The target is phosphoenolpyruvate carboxykinase from Pseudomonadota, possibly a single domain of it.

Target sequence: MKIYSSDKSELMQVSAIERDGNDLVIKGKVFGTMPMSARLKPQEARAALKLLSPRLILFLLTLPFRKG

Starting minibinder sequence: SESEEAAEVVLKGIIGIAVVSTLGRQGYAEFAVRAARMFVDILRDMARESRSPDVKELATSLANIVARIGEEIEEKARRQ

Co-folded model of the target and the binder:
């Protein structure tokens, strides 16, 4: 999976998304050349969820049941 | 479809949060701020292009989250 910036330069190439304990690990390359394992910790995920509106959280929770 | 747009927004938002936070924890503040700006641009473009009010709000909210993380890293580095 590749993610391109607005100027069509490569921002991120994702090679794997894995679980390590309670962490989500995203492996790939950043800026086209820099290998990295990006880690999302549970406290970061919770902090992000707190910034979403309750209506938006409901939208996300119902998403698998919506007809697209 | 709306479901596919929302899934793509969430995925890119999660990747952005993980990448920027990891770079910040490793002490690469300049790279973290640069990555944050690029992910914010992507998410804001997705918000602009979507015809779904819910997807627009989701993409905008995730862009603001990534932007806040980048700003906190930048401010912390400046205090060093």
């Amino acid at each position: 999976m590749k993610i391109y910036s607005s100027d069509k330069s490569e921002l991120m190439q994702v090679s794997a998304i894995e679980r390590d304990g309670n962490d989500l690990v995203i492996k790939g390359k950043v800026f086209g050349t820099m290998p990295m394992s990006a880690r999302l910790k549970p406290q970061e995920a919770r902090a992000a969820l707190k910034l979403l509106s309750p209506r938006l959280i409901l939208f996300l929770l119902t998403l698998p049941f919506r007809k697209g | 479809s709306e479901s596919e747009e929302a899934a793509e927004v969430v995925l890119k938002g999660i990747i952005g949060i993980a990448v920027v936070s990891t770079l910040g924890r490793q002490g690469y503040a300049e790279f973290a701020v640069r990555a944050a700006r690029m992910f914010v641009d992507i998410l804001r473009d997705m918000a602009r292009e979507s015809r779904s009010p819910d997807v627009k709000e989701l993409a905008t909210s995730l862009a603001n989250i990534v932007a806040r993380i980048g700003e906190e890293i930048e401010e912390k580095a400046r205090r060093q």

All structures and binding outcomes here are computed rather than measured.

## Step 1: Position 57

With aspartate in place of Glu57, the binder is predicted to perform like the starting design. Glu57, in helix 3, forms a salt bridge with the target's Arg55 and rests against its Leu56. The shorter aspartate keeps only the leucine contact, which suggests that the bridge contributes little. The starting design remains the template, meaning the best design so far, on which the next replacement is made.

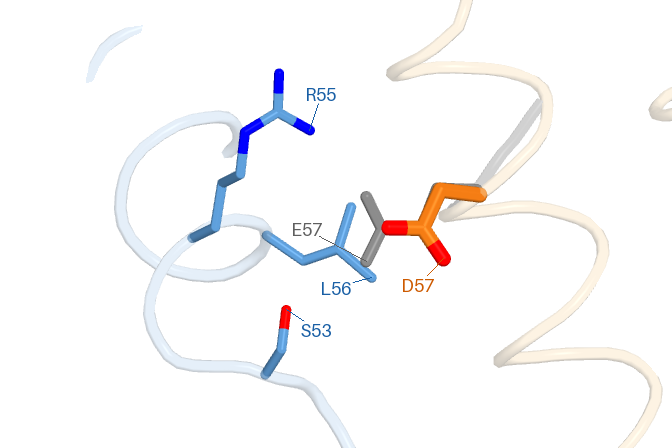
Aspartate (orange) in place of Glu57 (gray), with target residues Ser53, Arg55 and Leu56 in blue. The close-ups each come from a single predicted structure, whose polar contacts are dashed; the description keeps to bonds found in a majority of the models.

## Step 2: Position 1

The variant with arginine in place of Ser1 is expected to bind the target more weakly. Serine, in the binder's opening loop, touches the target's Gly68, whereas arginine finds no stable partner. The binder's Lys12 also leaves target Ile3, and its Asp45 loses a hydrogen bond to target Ser6, so the long, charged side chain may disturb the fit beyond its own site. The template keeps Ser1.

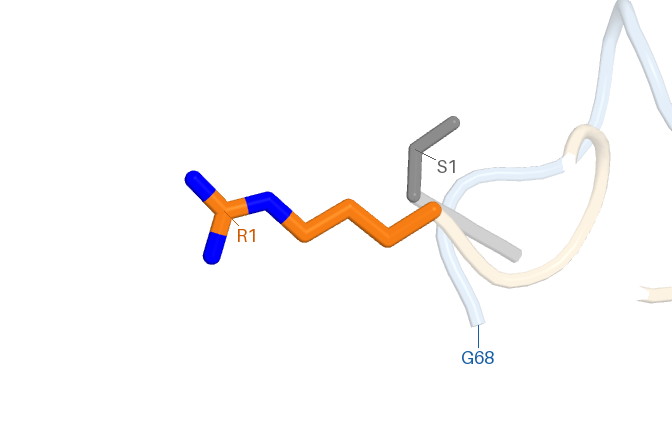
Arginine in place of Ser1, shown with the target's Gly68.

## Step 3: Position 23

Predicted binding with phenylalanine in place of Leu23 is stronger. From helix 1, leucine reaches only the target's Met36. The aromatic ring keeps that contact and adds the target's Val30, Phe31 and Met34. A broad, nonpolar side chain probably covers this hydrophobic patch more completely, shielding it from water. Phe23 enters the template.

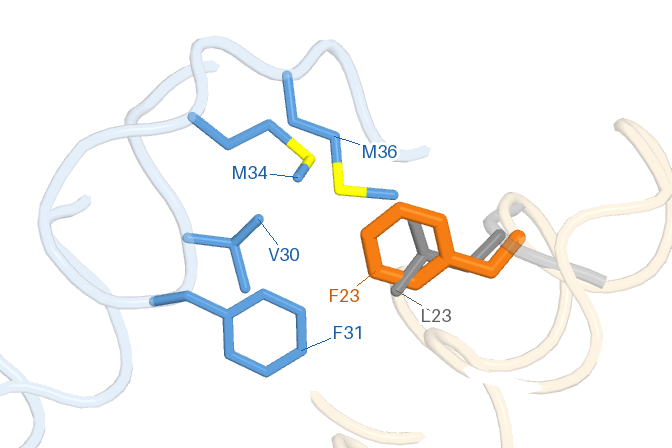
Phenylalanine in place of Leu23, with target Val30, Phe31, Met34 and Met36.

## Step 4: Position 19

Compared with the template, the computed outcome for phenylalanine in place of Val19 is a loss. Both side chains, one helical turn from Phe23, meet the target's Met12, Met36 and Ala38, so the ring gains no partners. Meanwhile, binder Phe23 loses target Val30 and Phe31, binder Thr22 loses target Met36, and binder Arg25 approaches the like charge of target Lys41. The extra bulk seems to crowd a site that valine already fills, and Val19 stays.

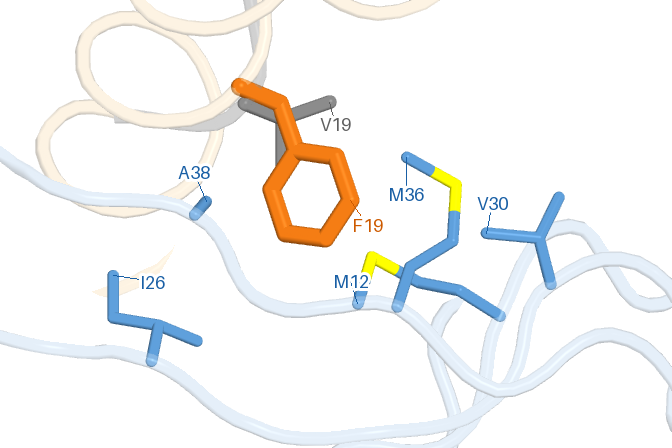
Phenylalanine in place of Val19, with target Met12, Ile26, Val30, Met36 and Ala38.

## Step 5: Position 35

With isoleucine in place of Ala35, the binder is predicted to rank alongside the template. Either residue in this helix 2 position lies against the target's Phe31. Elsewhere, binder Ile15 gains target Val14, but binder Ala18, Thr22 and Phe23 lose target Ala38, Met36 and Val30, respectively, and binder Arg25 nears target Lys41. These shifts apparently balance or matter little. The template retains Ala35.

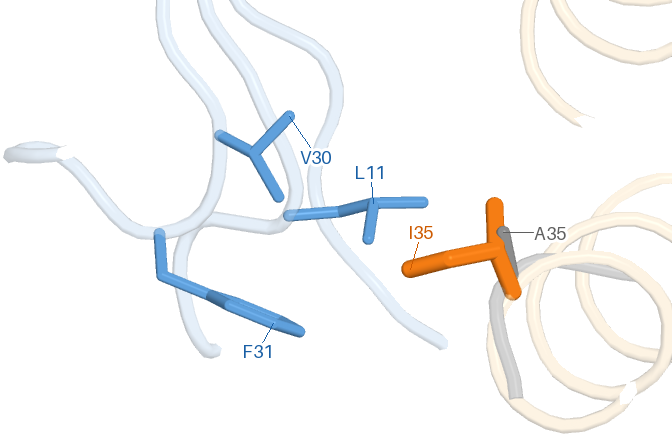
Isoleucine in place of Ala35, with target Leu11, Val30 and Phe31.

## Step 6: Positions 3, 7 and 45

Introduced together, tryptophan in place of Ser3, valine in place of Ala7 and threonine in place of Asp45 impair modelled binding. In helix 1, Ser3 grazes the target's Leu63 and its tail, while tryptophan settles on Leu63 alone. Position 7 only brushes that leucine, before and after. In helix 2, threonine gives up the hydrogen bond to target Ser6, which binder Asp41 takes over. Binder Glu2 also loses target Phe59. No single replacement can be blamed, and none is kept.

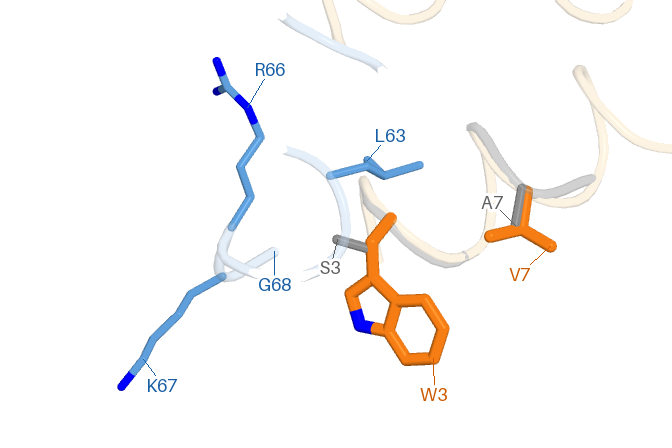
Tryptophan in place of Ser3 and valine in place of Ala7, with target Leu63, Arg66, Lys67 and Gly68.

## Step 7: Positions 3, 23 and 30

With alanine in place of Ser3, leucine in place of Phe23 and arginine in place of Glu30, the binder is predicted to underperform the template. Position 3 remains marginal to the interface, and position 30, in helix 2, has no lasting target contact with either charge. Leu23 retreats to the target's Met36, abandoning its Val30, Phe31 and Met34, while binder Arg25 nears target Lys41. Reversing step 3 is the likeliest cause, though the other replacements may contribute. The template is unchanged.

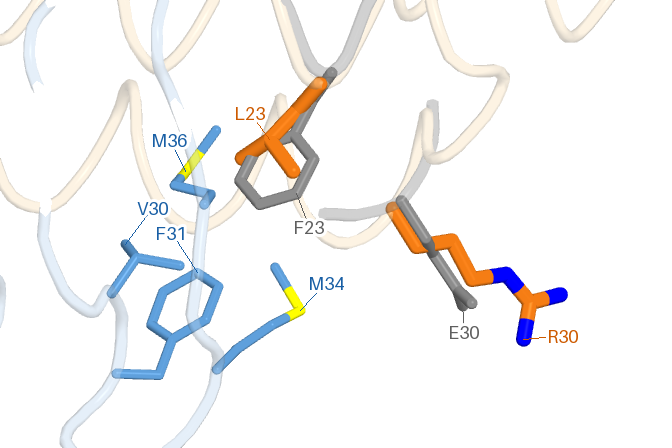
Leucine in place of Phe23 and arginine in place of Glu30, with target Val30, Phe31, Met34 and Met36.

## Step 8: Positions 17, 38 and 68

All told, the variant with methionine in place of Ile17, leucine in place of Met38 and lysine in place of Arg68 is expected to bind more strongly. In helix 1, the longer, flexible methionine meets target Ala48, where isoleucine met target Leu40. In helix 2, leucine preserves the nonpolar contacts with target Leu11 and Phe31. In helix 3, lysine only skims target Leu51, against which arginine rested. A better hydrophobic fit is possible, but the contacts do not identify the source of the gain. All three replacements join the template.

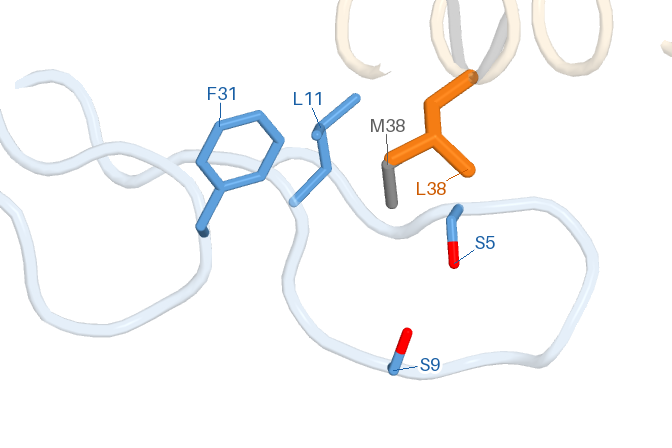
Leucine in place of Met38, with target Ser5, Ser9, Leu11 and Phe31.

## Step 9: Position 38

Computed binding with lysine in place of Leu38 is about the same. Both residues lie against the target's Leu11 and Phe31. Lysine's hydrocarbon stem can plausibly stand in for leucine while its charged tip remains in water. Leu38 stays in the template.

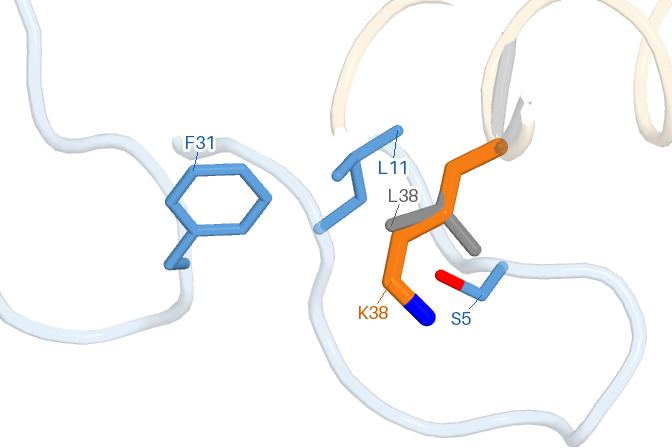
Lysine in place of Leu38, with target Ser5, Leu11 and Phe31.

## Step 10: Position 25

Relative to the template, the predicted outcome for lysine in place of Arg25 is a loss. This helix 1 arginine hydrogen-bonds to the backbone of the target's Arg39, leans on its Lys41 and forms a salt bridge with its Glu44. Lysine keeps only the salt bridge and sits near the positive charge of Lys41. Binder Ala18 also loses target Leu40. Charge alone appears insufficient, perhaps because arginine's branched guanidinium group can serve several partners at once. Arg25 is retained.

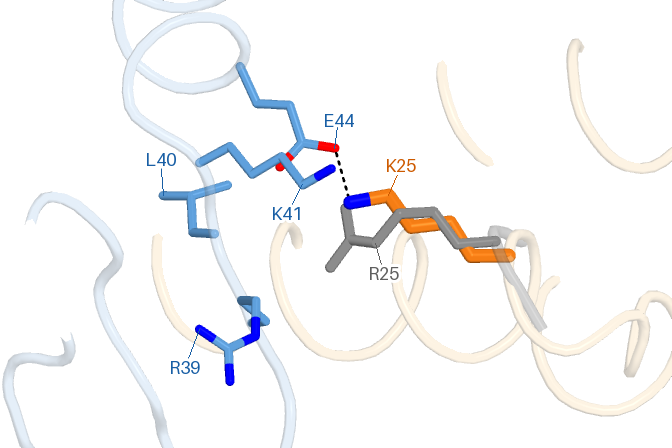
Lysine in place of Arg25, with target Arg39, Leu40, Lys41 and Glu44.

## Step 11: Positions 12, 57 and 65

With methionine in place of Lys12, tyrosine in place of Glu57 and threonine in place of Ile65, the binder is predicted to rank far below the template. In helix 1, methionine firms up a faint contact with target Ile3. In helix 3, tyrosine keeps target Leu56 but loses the salt bridge to target Arg55, and threonine keeps target Leu51 but loses target Ala48. A small polar residue may suit that nonpolar surface poorly, and step 1 argues against the salt bridge as the main cause. Still, the effects cannot be separated here, and all three replacements are dropped.

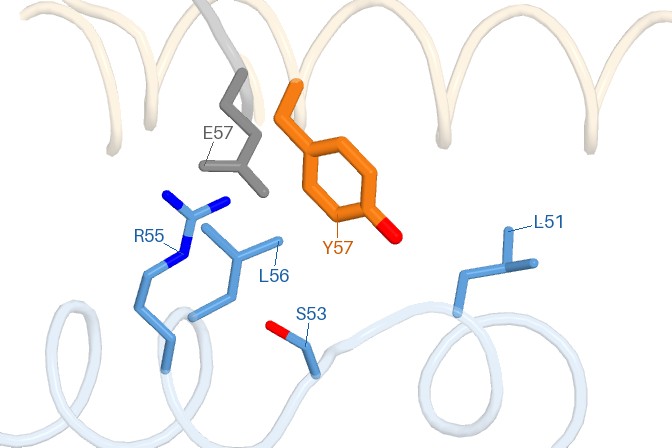
Tyrosine in place of Glu57, with target Leu51, Ser53, Arg55 and Leu56.

## Step 12: Position 22

Tryptophan in place of Thr22 greatly impairs predicted binding. Threonine, in helix 1, fits against the target's Met36 and Ala38 and hydrogen-bonds to the backbone of its Arg39. Tryptophan keeps the first two contacts, adds target Ser37 and bonds to that residue's backbone instead. However, binder Ala18 and Val19 both lose target Ala38, and binder Phe23 loses target Met36. The large ring probably props the helix away from the target's strand. The template keeps Thr22.

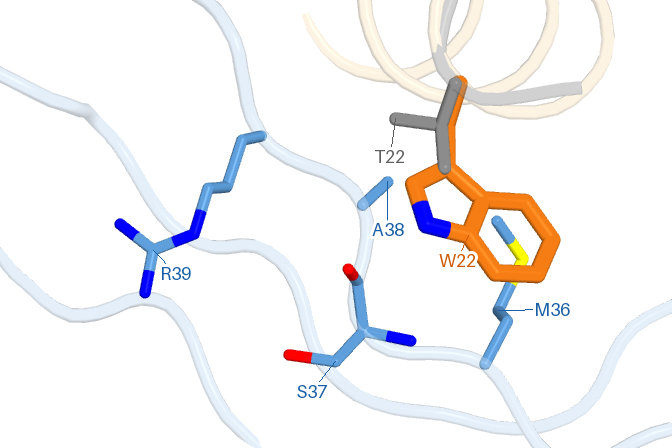
Tryptophan in place of Thr22, with target Met36, Ser37, Ala38 and Arg39.

## Step 13: Position 39

With tyrosine in place of Phe39, the binder is expected to underperform the template. Both rings reach from helix 2 to the target's Ile3 and Leu11. The variant even adds contacts, between binder Ser1 and target Gly68 and between binder Val19 and target Val30, so the contacts do not explain the loss. One possibility is that the hydroxyl sheds water in a nonpolar site without finding a hydrogen-bond partner. Phe39 stays.

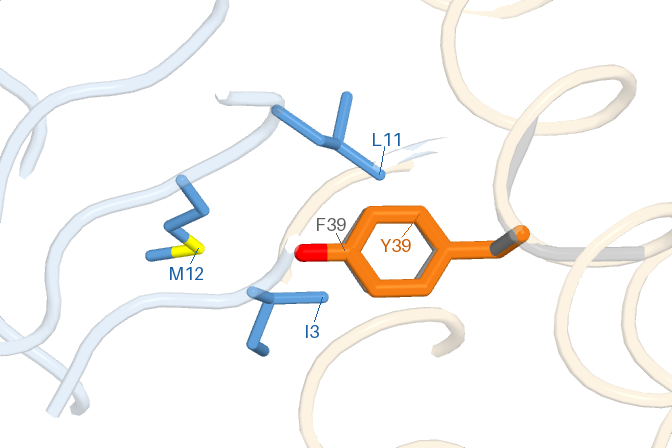
Tyrosine in place of Phe39, with target Ile3, Leu11 and Met12.

## Step 14: Position 21

The variant with leucine in place of Ser21 is predicted to bind the target more strongly. Serine, in helix 1, hardly reaches the target's Glu44, whereas leucine rests against it, plausibly along the nonpolar part of the glutamate. Binder Arg25 gains packing against target Arg39 and binder Ser1 meets target Gly68, although binder Ala18 loses target Leu40. The larger side chain seems to fill unused space. Leu21 enters the template.

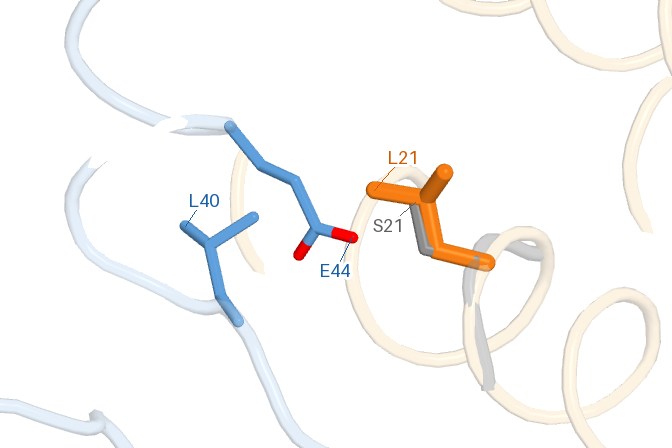
Leucine in place of Ser21, with target Leu40 and Glu44.

## Step 15: Position 57

Modelled binding with tyrosine in place of Glu57, now as a lone replacement, is weaker. In this template, glutamate touches the target's Leu56 and has no salt bridge to lose. Tyrosine spreads across the target's Ser53, Arg55 and Leu56, and binder Ala18 regains target Leu40, so added contact is no guarantee of improvement. Since aspartate is tolerated in step 1, a negative charge near target Arg55 may help even without a direct bridge. Glu57 remains.

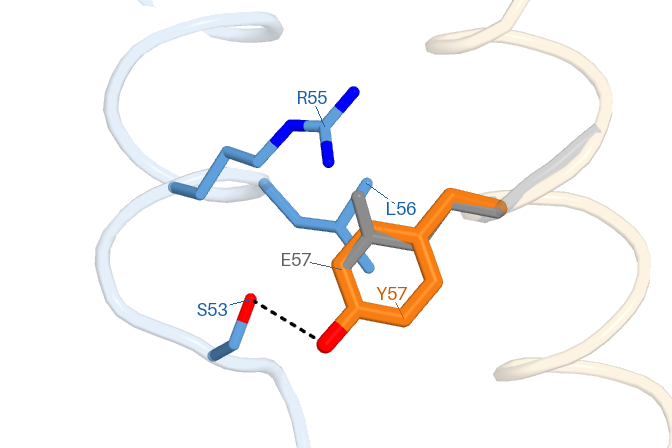
Tyrosine in place of Glu57, with target Ser53, Arg55 and Leu56.

## Step 16: Position 17

Against the template, the computed outcome for tyrosine in place of Met17 is a wash. Methionine touches only the target's Ala48. Tyrosine also reaches the target's Leu40 and Glu44 and hydrogen-bonds to the Glu44 backbone. The cost of accommodating a rigid ring and its hydroxyl may offset these additions. The template keeps Met17.

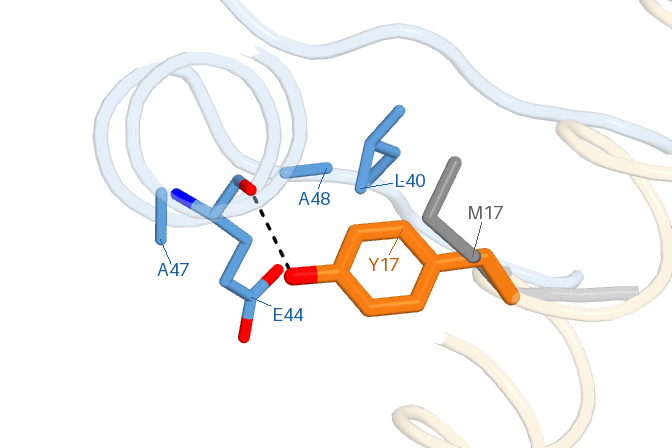
Tyrosine in place of Met17, with target Leu40, Glu44, Ala47 and Ala48.

## The resulting design

The best design is the template from step 14, which differs from the start by Met17, Leu21, Phe23, Leu38 and Lys68. It is predicted to bind far better than the starting design, and its interface is modelled with confidence.

Final sequence: SESEEAAEVVLKGIIGMAVVLTFGRQGYAEFAVRAARLFVDILRDMARESRSPDVKELATSLANIVAKIGEEIEEKARRQ

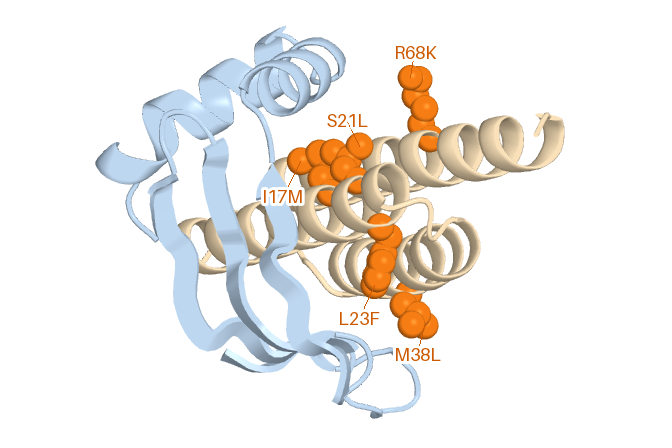
The final complex, with the target in pale blue, the binder in pale orange and the side chains that differ from the start as orange spheres.

## What this target wants from a binder

The predictions favor a largely hydrophobic interface centred on binder helix 1, with side chains sized to each site. Phenylalanine at 23 covers the target's Val30, Phe31, Met34 and Met36, and leucine at 21 reaches its Glu44. Positions 19 and 22 favor the compact valine and threonine over large rings. At 25, arginine is preferred to lysine, and it joins Thr22 in hydrogen-bonding to the backbone of target Arg39.

In helix 2, the predictions favor phenylalanine at 39 against target Ile3 and Leu11, while 35 accepts alanine or isoleucine and 38 accepts leucine or lysine. In helix 3, they favor an acidic residue at 57 and, less certainly, a nonpolar one at 65. The binder's Met17, Leu38 and Lys68 are supported only as a group, with tyrosine an equal alternative at 17.

The predictions argue against bulky aromatics at binder positions 19 and 22, tyrosine at 39 or 57, lysine at 25 and arginine at 1. Added bulk is favored where it reaches open target surface while leaving most neighbouring contacts intact.